# Side-chain swaps in a nanobody against RelE/StbE

The starting design was a 114-residue nanobody, modelled against the mRNA interferase RelE/StbE from Desulfovibrio. It sat across helices and a strand near the target's N terminus, making much of its contact through CDR2. All structures and binding effects here are computed estimates that only experiments could confirm. Numbering is sequential along each chain.

Target sequence: MLKRRVTKDADKAIDKMPDKQFCQIYDAMEALRVNPEPEDSKELISNIRPKRRRKDIGEYRIIYWYDDECLYIDVIGKRNDKEVYKQAKRKGII

Starting nanobody: QVQLQESGGGLVQAGGSLRLSCAASGSIDILDIAGWYRQAPGKQREFVAISFDNVRRPAGSVKGRFTISRDNAKNTVYLQMNSLEPEDTAVYYCNVKYRGQTYWGQGTQVTVSA

Predicted structure:
């Protein structure tokens, strides 16, 4: 099972969610530690390496990647919010 | 295997305090994820608080009154419950995720009298 590393921005985003959505995101992150490529995840279209993936949970999106040891959570935010896209671009992951 | 034992429940008057403990047995490290849920009669089980990494988050309904903490040396997670109200009456369950497995305790009854 993979270790978990969450960026400060992703932690803040999770902390601001209503309780129900917080629990759903938390459960999804735990599932990703066991299987980081579930059928409902997809690779991001980007030339940037390591290749990032996305997983949607309701109105939220997790942008992440992983190696042999660790799951890295880069961005969490609303799927339709340009802020998730802007954060990913600012971090250089797309 | 992980076994969880909740303790610290009981009967308390409104405005009182209780501290729940959840001790994990075996040679394990519960530094990962631990939390508390509760179920009142006739209601669905609801989130109370969770701890992982540097996160210590109470549910909105108990924020400011309940605090989750942990003692990693004892593999124990705590729920400090202050300013208890009759609406807090429920069976409280510890929940731990460890090495991809989810464990639940048997529950401890908390009853808050007016």
């Amino acid at each position: 099972m993979l270790k978990r590393r969450v960026t400060k921005d992703a932690d803040k985003a999770i902390d601001k969610m209503p309780d129900k959505q917080f629990c759903q995101i938390y459960d999804a992150m735990e599932a990703l530690r066991v299987n980081p490529e579930p059928e409902d995840s997809k690779e991001l279209i980007s030339n940037i390496r390591p290749k990032r993936r996305r997983k949607d949970i309701g109105e939220y999106r997790i942008i992440y990647w992983y190696d042999d040891e660790c799951l890295y959570i880069d961005v969490i935010g609303k799927r339709n919010d340009k802020e998730v896209y802007k954060q990913a671009k600012r971090k250089g992951i797309i | 295997q992980v076994q969880l034992q909740e303790s610290g429940g009981g009967l308390v008057q409104a405005g009182g305090s209780l501290r729940l403990s959840c001790a994990a047995s075996g040679s394990i490290d519960i530094l990962d994820i631990a939390g508390w849920y509760r179920q009142a009669p006739g209601k669905q089980r609801e989130f109370v608080a969770i701890s992982f990494d540097n996160v210590r988050r109470p549910a909105g309904s108990v924020k400011g009154r309940f605090t989750i903490s942990r003692d990693n040396a004892k593999n124990t997670v705590y729920l400090q419950m202050n300013s208890l109200e009759p609406e807090d009456t429920a069976v409280y369950y510890c929940n731990v995720k460890y090495r991809g497995q989810t464990y639940w305790g048997q529950g401890t009854q908390v009853t808050v009298s007016a």

The binder's I33, F47, I50 and F52 covered a hydrophobic patch around target F22 and Y26. Nearby, binder D32 formed salt bridges with target R4 and R33, binder D53 with R4, binder R57 with D19, and binder K97 with D27. Each candidate was made from, and compared with, the current lead, which was initially this design.

## I30E and I33V

The predicted effect of these CDR1 swaps was strongly positive. Binder position 30 had no stable contact before or after. I33 had rested against target R4, Y26 and E30, whereas the shorter V33 met only Y26, and some contacts elsewhere disappeared too. The contacts therefore did not explain the gain, and neither swap could be credited alone. Both were carried forward in the new lead.

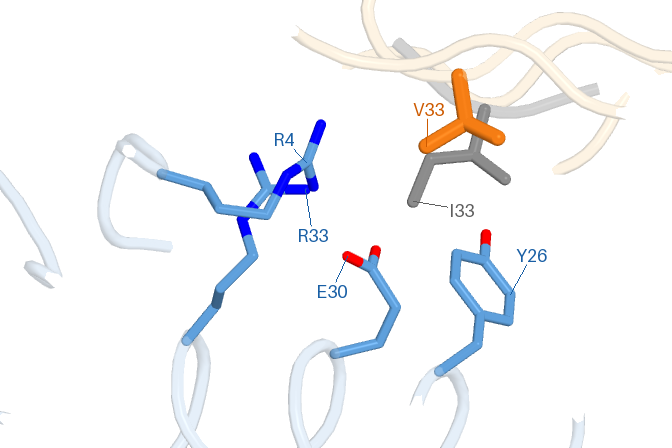
I33V is shown near target R4, Y26, E30 and R33, with the old side chain gray, the new one orange and target residues blue. In every panel, a dashed line is a polar contact in that particular model; a bond that most other predictions lack is treated as absent in the text.

## V55W and R57L

With this CDR2 pair, the modelled interface deteriorated sharply, and the binder could not be placed reliably. V55 had touched target I14. R57 had lain against target F22, paired with D19 and hydrogen-bonded to the backbone of I14 and M17. Leucine cannot make those polar bonds, and tryptophan may have been too bulky. The lead was unchanged.

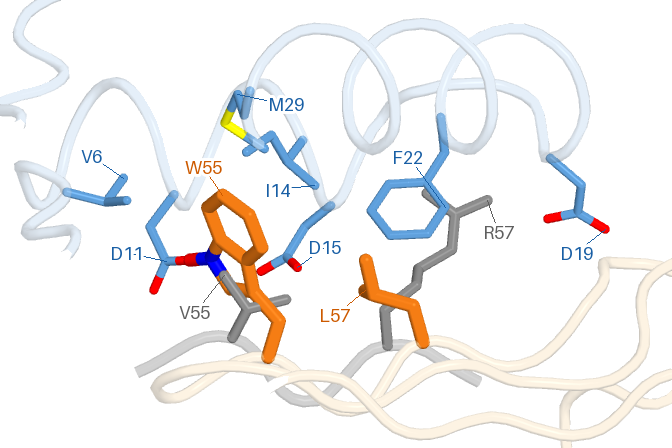
R57L and V55W are shown with target V6, D11, I14, D15, D19 and F22.

## D53W, V55P and G100K

This candidate was predicted to be highly deleterious and was dropped, its position on the target uncertain. D53W removed the charge that had paired with target R4, while V55P put a backbone-constraining proline beside target I14. Either could have disturbed CDR2. In CDR3, G100 had only grazed target M1.

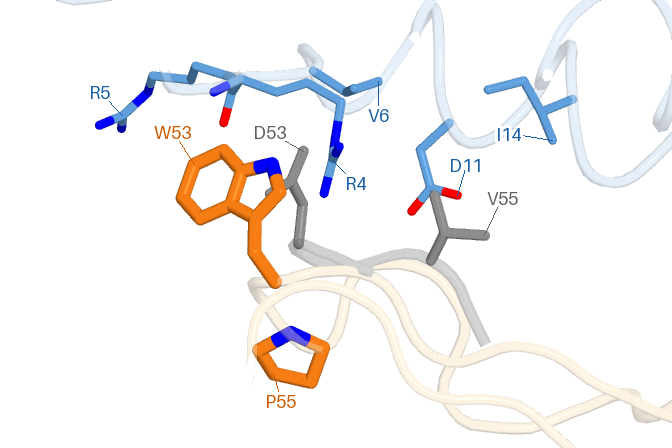
D53W and V55P, overlaid on the earlier pose, are shown with target R4, R5, V6, D11 and I14.

## I50V and R57Y

These CDR2 swaps improved the modelled interface greatly. V50 kept its contact with target F22 but no longer reached Y26. Y57 gave up arginine's salt bridge, yet packed against target I14, D19 and F22 and hydrogen-bonded to D19 and the backbone of M17 and D19. Binder K63 also gained a bond to the backbone of target D15.

Tyrosine's ring and hydroxyl plausibly suited a site mixing nonpolar surface with exposed polar groups, although its contribution was not isolated. The pair entered the current lead.

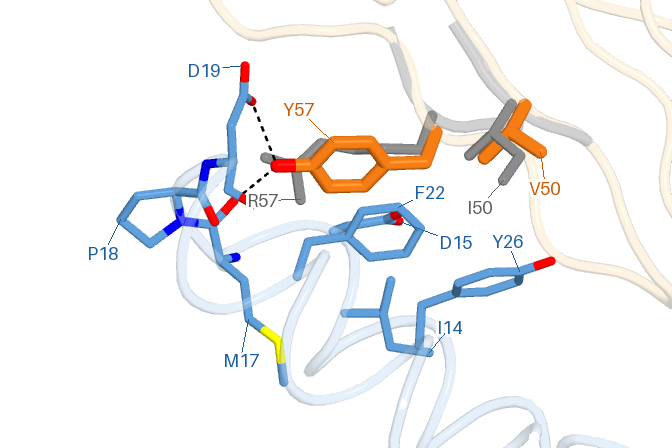
R57Y and I50V are shown with target I14, M17, D19, F22 and Y26.

## V50I and N54I

The predicted effect here was strongly negative, with no dependable binding arrangement. V50I restored the original residue beside target F22. N54I removed the amide side chain from a CDR2 residue that had hydrogen-bonded to the backbone of target V6. Without a reliable structure the cause remained unclear, and the lead stayed.

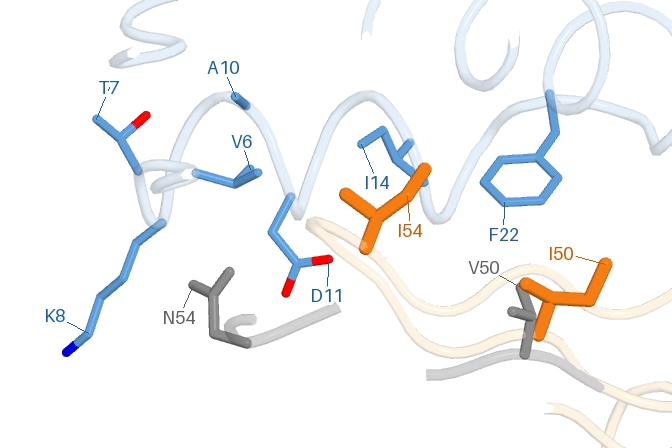
N54I and V50I, overlaid on the earlier pose, are shown with target V6, K8, D11, I14 and F22.

## F52T and Y57F

Together these swaps were predicted to be severely deleterious, leaving the complex poorly defined. Binder F52 had nestled among target R4, F22, Y26 and M29, a space threonine would probably underfill. Y57F kept the ring but removed the hydroxyl available for hydrogen bonding near target M17 and D19. Neither swap was kept.

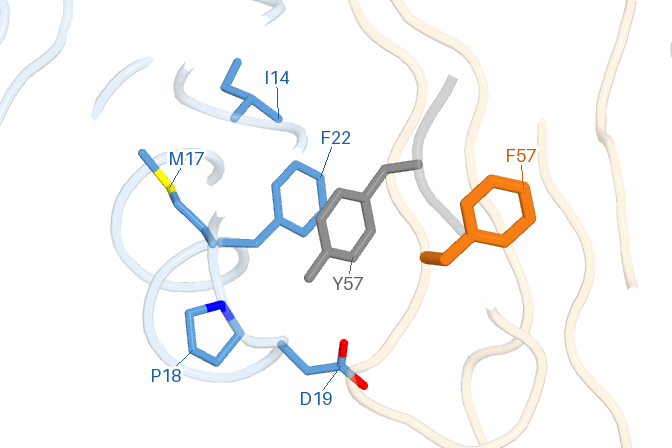
Y57F, overlaid on the earlier pose, is shown with target I14, M17, D19 and F22.

## V33I and Y57K

This combination was predicted to be neutral. I33 touched target Y26, just as valine had. K57 lost tyrosine's contacts with target D19, but lay against F22 and hydrogen-bonded to the backbone of I14, D15 and M17. Binder K63 gained a salt bridge with target D15.

Lysine, like arginine and tyrosine, carries a hydrogen-bond donor beyond a nonpolar stretch, which may explain why it was tolerated. The current lead kept V33 and Y57.

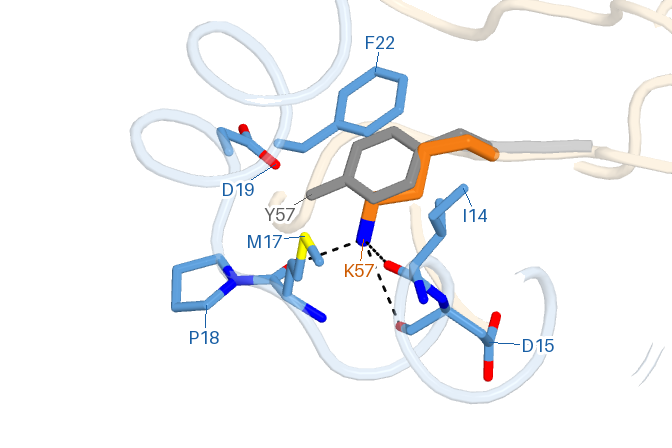
Y57K is shown with target I14, D15, M17, D19 and F22.

## V50L and Y57G

The modelled interface deteriorated badly with these swaps, and no trustworthy placement emerged. Glycine removed the whole side chain that had covered target I14, D19 and F22. Leucine also changed the branching of the binder's contact with F22 at position 50. The missing ring was a plausible cause, and the candidate was discarded.

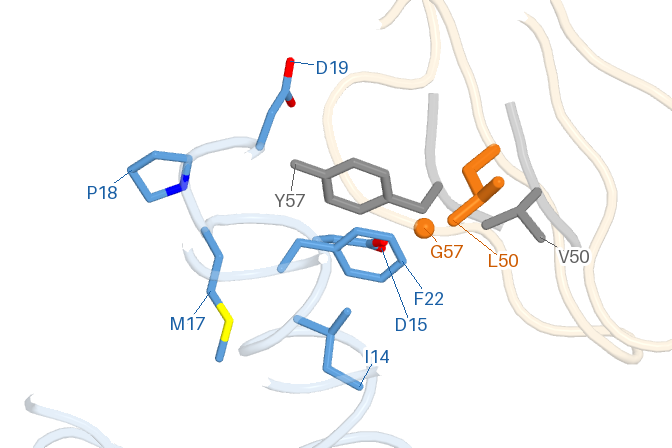
Y57G and V50L are shown with target I14, M17, D19 and F22.

## F52W and V55I

Enlarging these CDR2 residues had a strongly negative predicted effect and left the binder's orientation in doubt. F52 had already occupied the space between target R4, F22, Y26 and M29, while V55 in the current lead fitted against V6, D11 and I14. Either site may have lacked room for more atoms. The lead was retained.

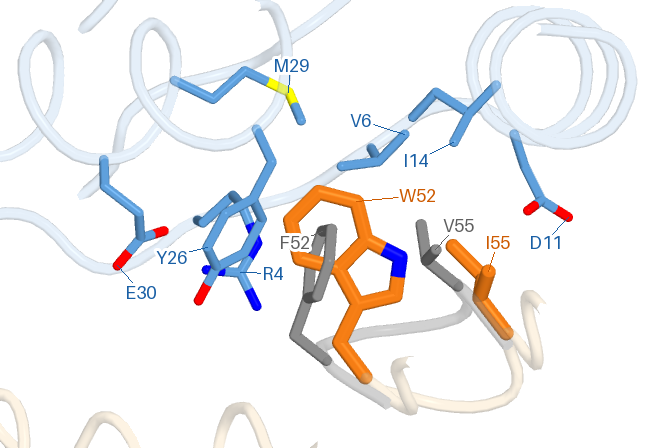
F52W and V55I are shown with target R4, V6, D11, I14, Y26 and M29.

## L31I, V50I and N54I

These swaps were predicted to be markedly deleterious, although a complex could be modelled. Binder position 31, in CDR1, made no lasting contact in either form. I50 reached target F22 and Y26, and I54 exchanged the bond to V6 for packing against D11 and I14.

Binder V55 lost target V6 and I14, while binder D53 left R5 for a salt bridge with R4. Binder F47 gained contacts with D19 and C23. This suggested that CDR2 had shifted away from a better fit, and the candidate was set aside.

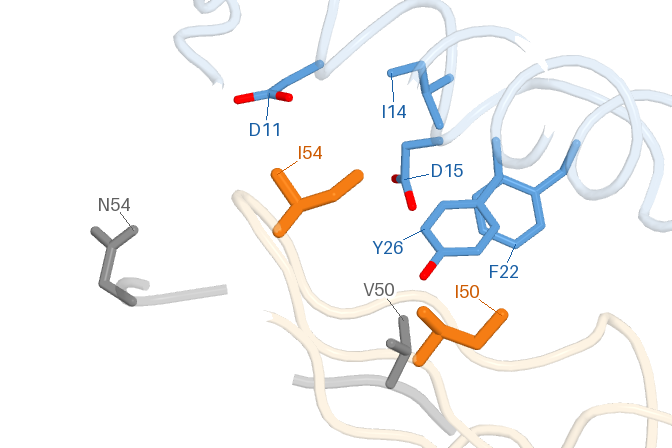
N54I and V50I are shown with target D11, I14, F22 and Y26, the old binder overlaid on the new pose.

## V33L, D53N and A59G

A large negative effect was predicted for this trio, which gave no credible complex. Binder V33 had met target Y26, and A59 had only brushed D19. D53 in the current lead lay against target R5 and bonded to the backbone of V6. Asparagine kept its size but lost a charge that may have suited this arginine-rich strand. None of the swaps was adopted.

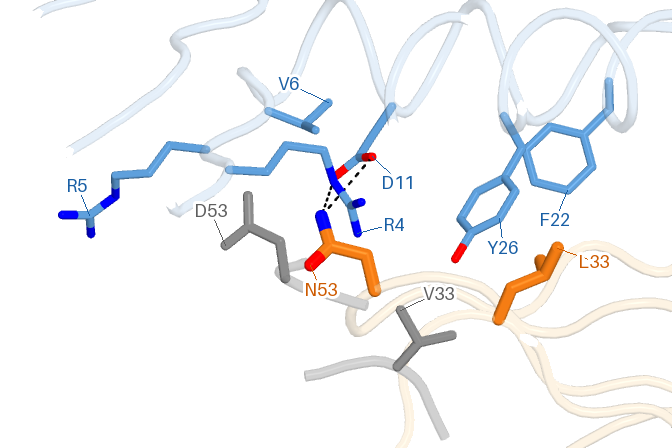
D53N and V33L are shown with target R4, R5, V6, F22 and Y26.

## D53G and N54Y

Changing these CDR2 neighbours made the modelled interface deteriorate steeply, with the docking left uncertain. Both had hydrogen-bonded to the backbone of target V6. Flexible glycine next to bulky tyrosine may have upset the loop's fit along that strand. The lead stood.

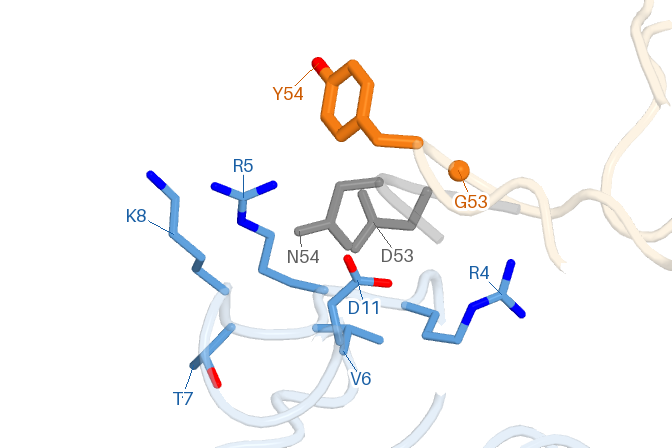
N54Y and D53G are shown with target R4, R5, V6, K8 and D11.

## R56T and Y57G

The predicted effect was heavily negative, and the binder found no well-supported position. R56 had made only marginal contact with target D15, whereas Y57 had supplied extensive packing and hydrogen bonding. Glycine at 57 had now fared poorly with different partners, pointing to the lost side chain. The pair was rejected.

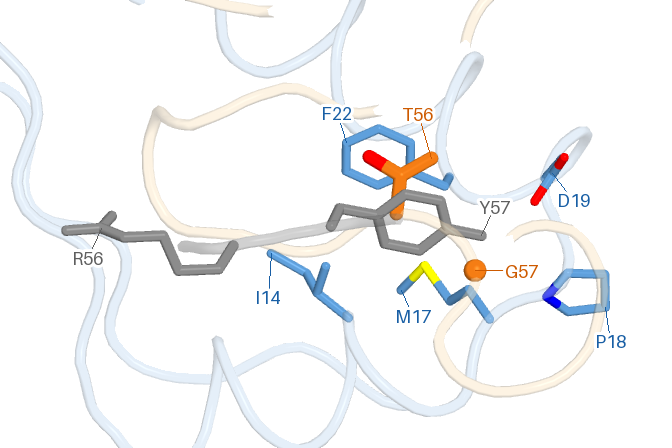
Y57G and R56T, overlaid on the earlier pose, are shown with target I14, M17, D19 and F22.

## D32N and A59L

This candidate was predicted to be very deleterious and yielded no reliable geometry. In CDR1, neutral asparagine could not preserve D32's salt bridges with target R4 and R33. Leucine also added bulk where binder A59 had skimmed target D19. Either could have contributed, and the lead remained.

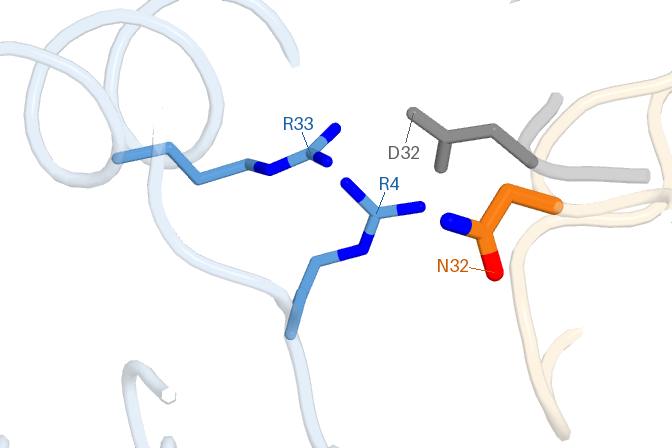
D32N, overlaid on the earlier pose, is shown with target R4 and R33.

## F52L and V55F

The modelled interface deteriorated severely under these swaps, and its arrangement was unresolved. Leucine kept binder position 52 hydrophobic but lacked the flat ring that had met target F22 and Y26. Phenylalanine at 55 may have crowded target V6, D11 and I14. Neither was carried forward.

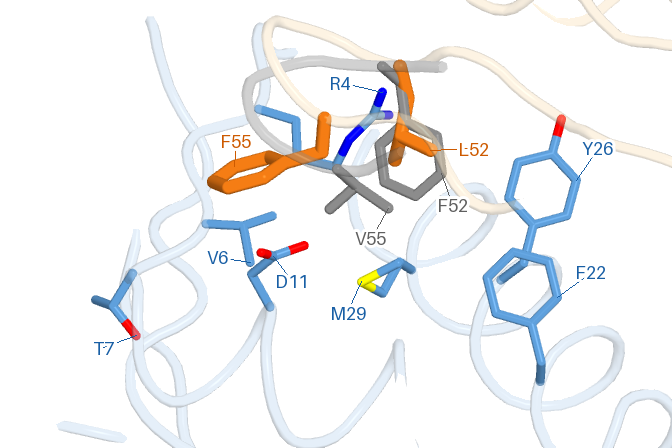
F52L and V55F are shown with target R4, V6, D11, F22, Y26 and M29.

## V50I, N54I and P58E

This set was predicted to be beneficial. I50 reached target Y26 as well as F22. I54 traded the backbone bond to target V6 for packing against V6, K8 and D11, while binder K63 lost its bond to D15.

V50I and N54I had fared very poorly by themselves on the same lead, so P58E made the difference in this setting. Its contacts did not show why, since both proline and glutamate only grazed target D19. Removing proline may have let CDR2 accommodate the isoleucines. All three swaps were kept.

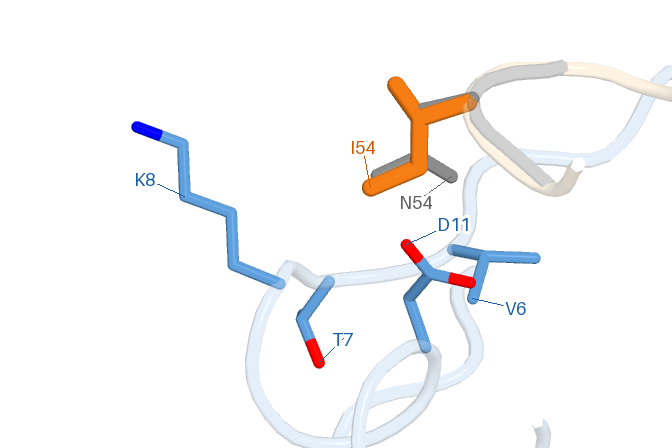
N54I is shown with target V6, T7, K8 and D11.

## The resulting design

That last candidate was the best overall, with a confidently modelled interface and a large predicted improvement over the start. Its net swaps were I30E, I33V, N54I, R57Y and P58E.

Final nanobody: QVQLQESGGGLVQAGGSLRLSCAASGSIDELDVAGWYRQAPGKQREFVAISFDIVRYEAGSVKGRFTISRDNAKNTVYLQMNSLEPEDTAVYYCNVKYRGQTYWGQGTQVTVSA

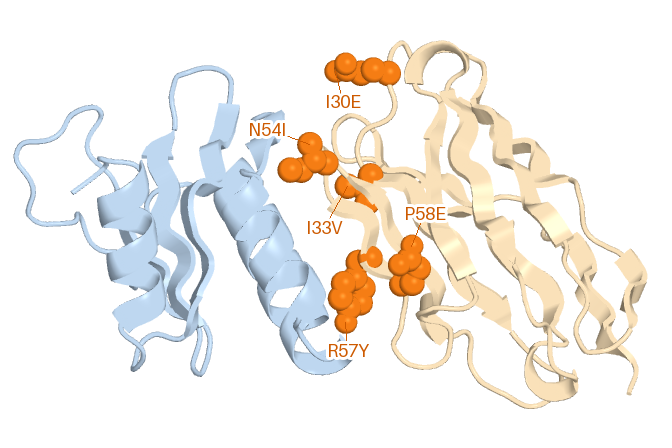
The final complex is shown with the target pale blue, the binder pale orange and side chains that differ from the start as orange spheres.

## What this target wants from a binder

The predictions favored hydrophobic cover over target F22 and Y26, with phenylalanine at binder position 52 and valine or isoleucine at 33 and 50. At 57 they favored a long side chain able to lie against F22 and donate hydrogen bonds near M17. Tyrosine filled that role, and lysine was tolerated alongside V33I.

They also favored aspartate at binder 32, facing target R4 and R33, and at 53, along the strand at R5 and V6. Compact valine suited position 55, beside V6 and I14. Isoleucine at 54 was favorable only in the candidate that also carried E58.

Candidates that resized F52, replaced V55, removed either aspartate or left position 57 without a side-chain donor all had much poorer predicted interfaces. Such swaps appear best avoided, though each was tested only alongside other changes.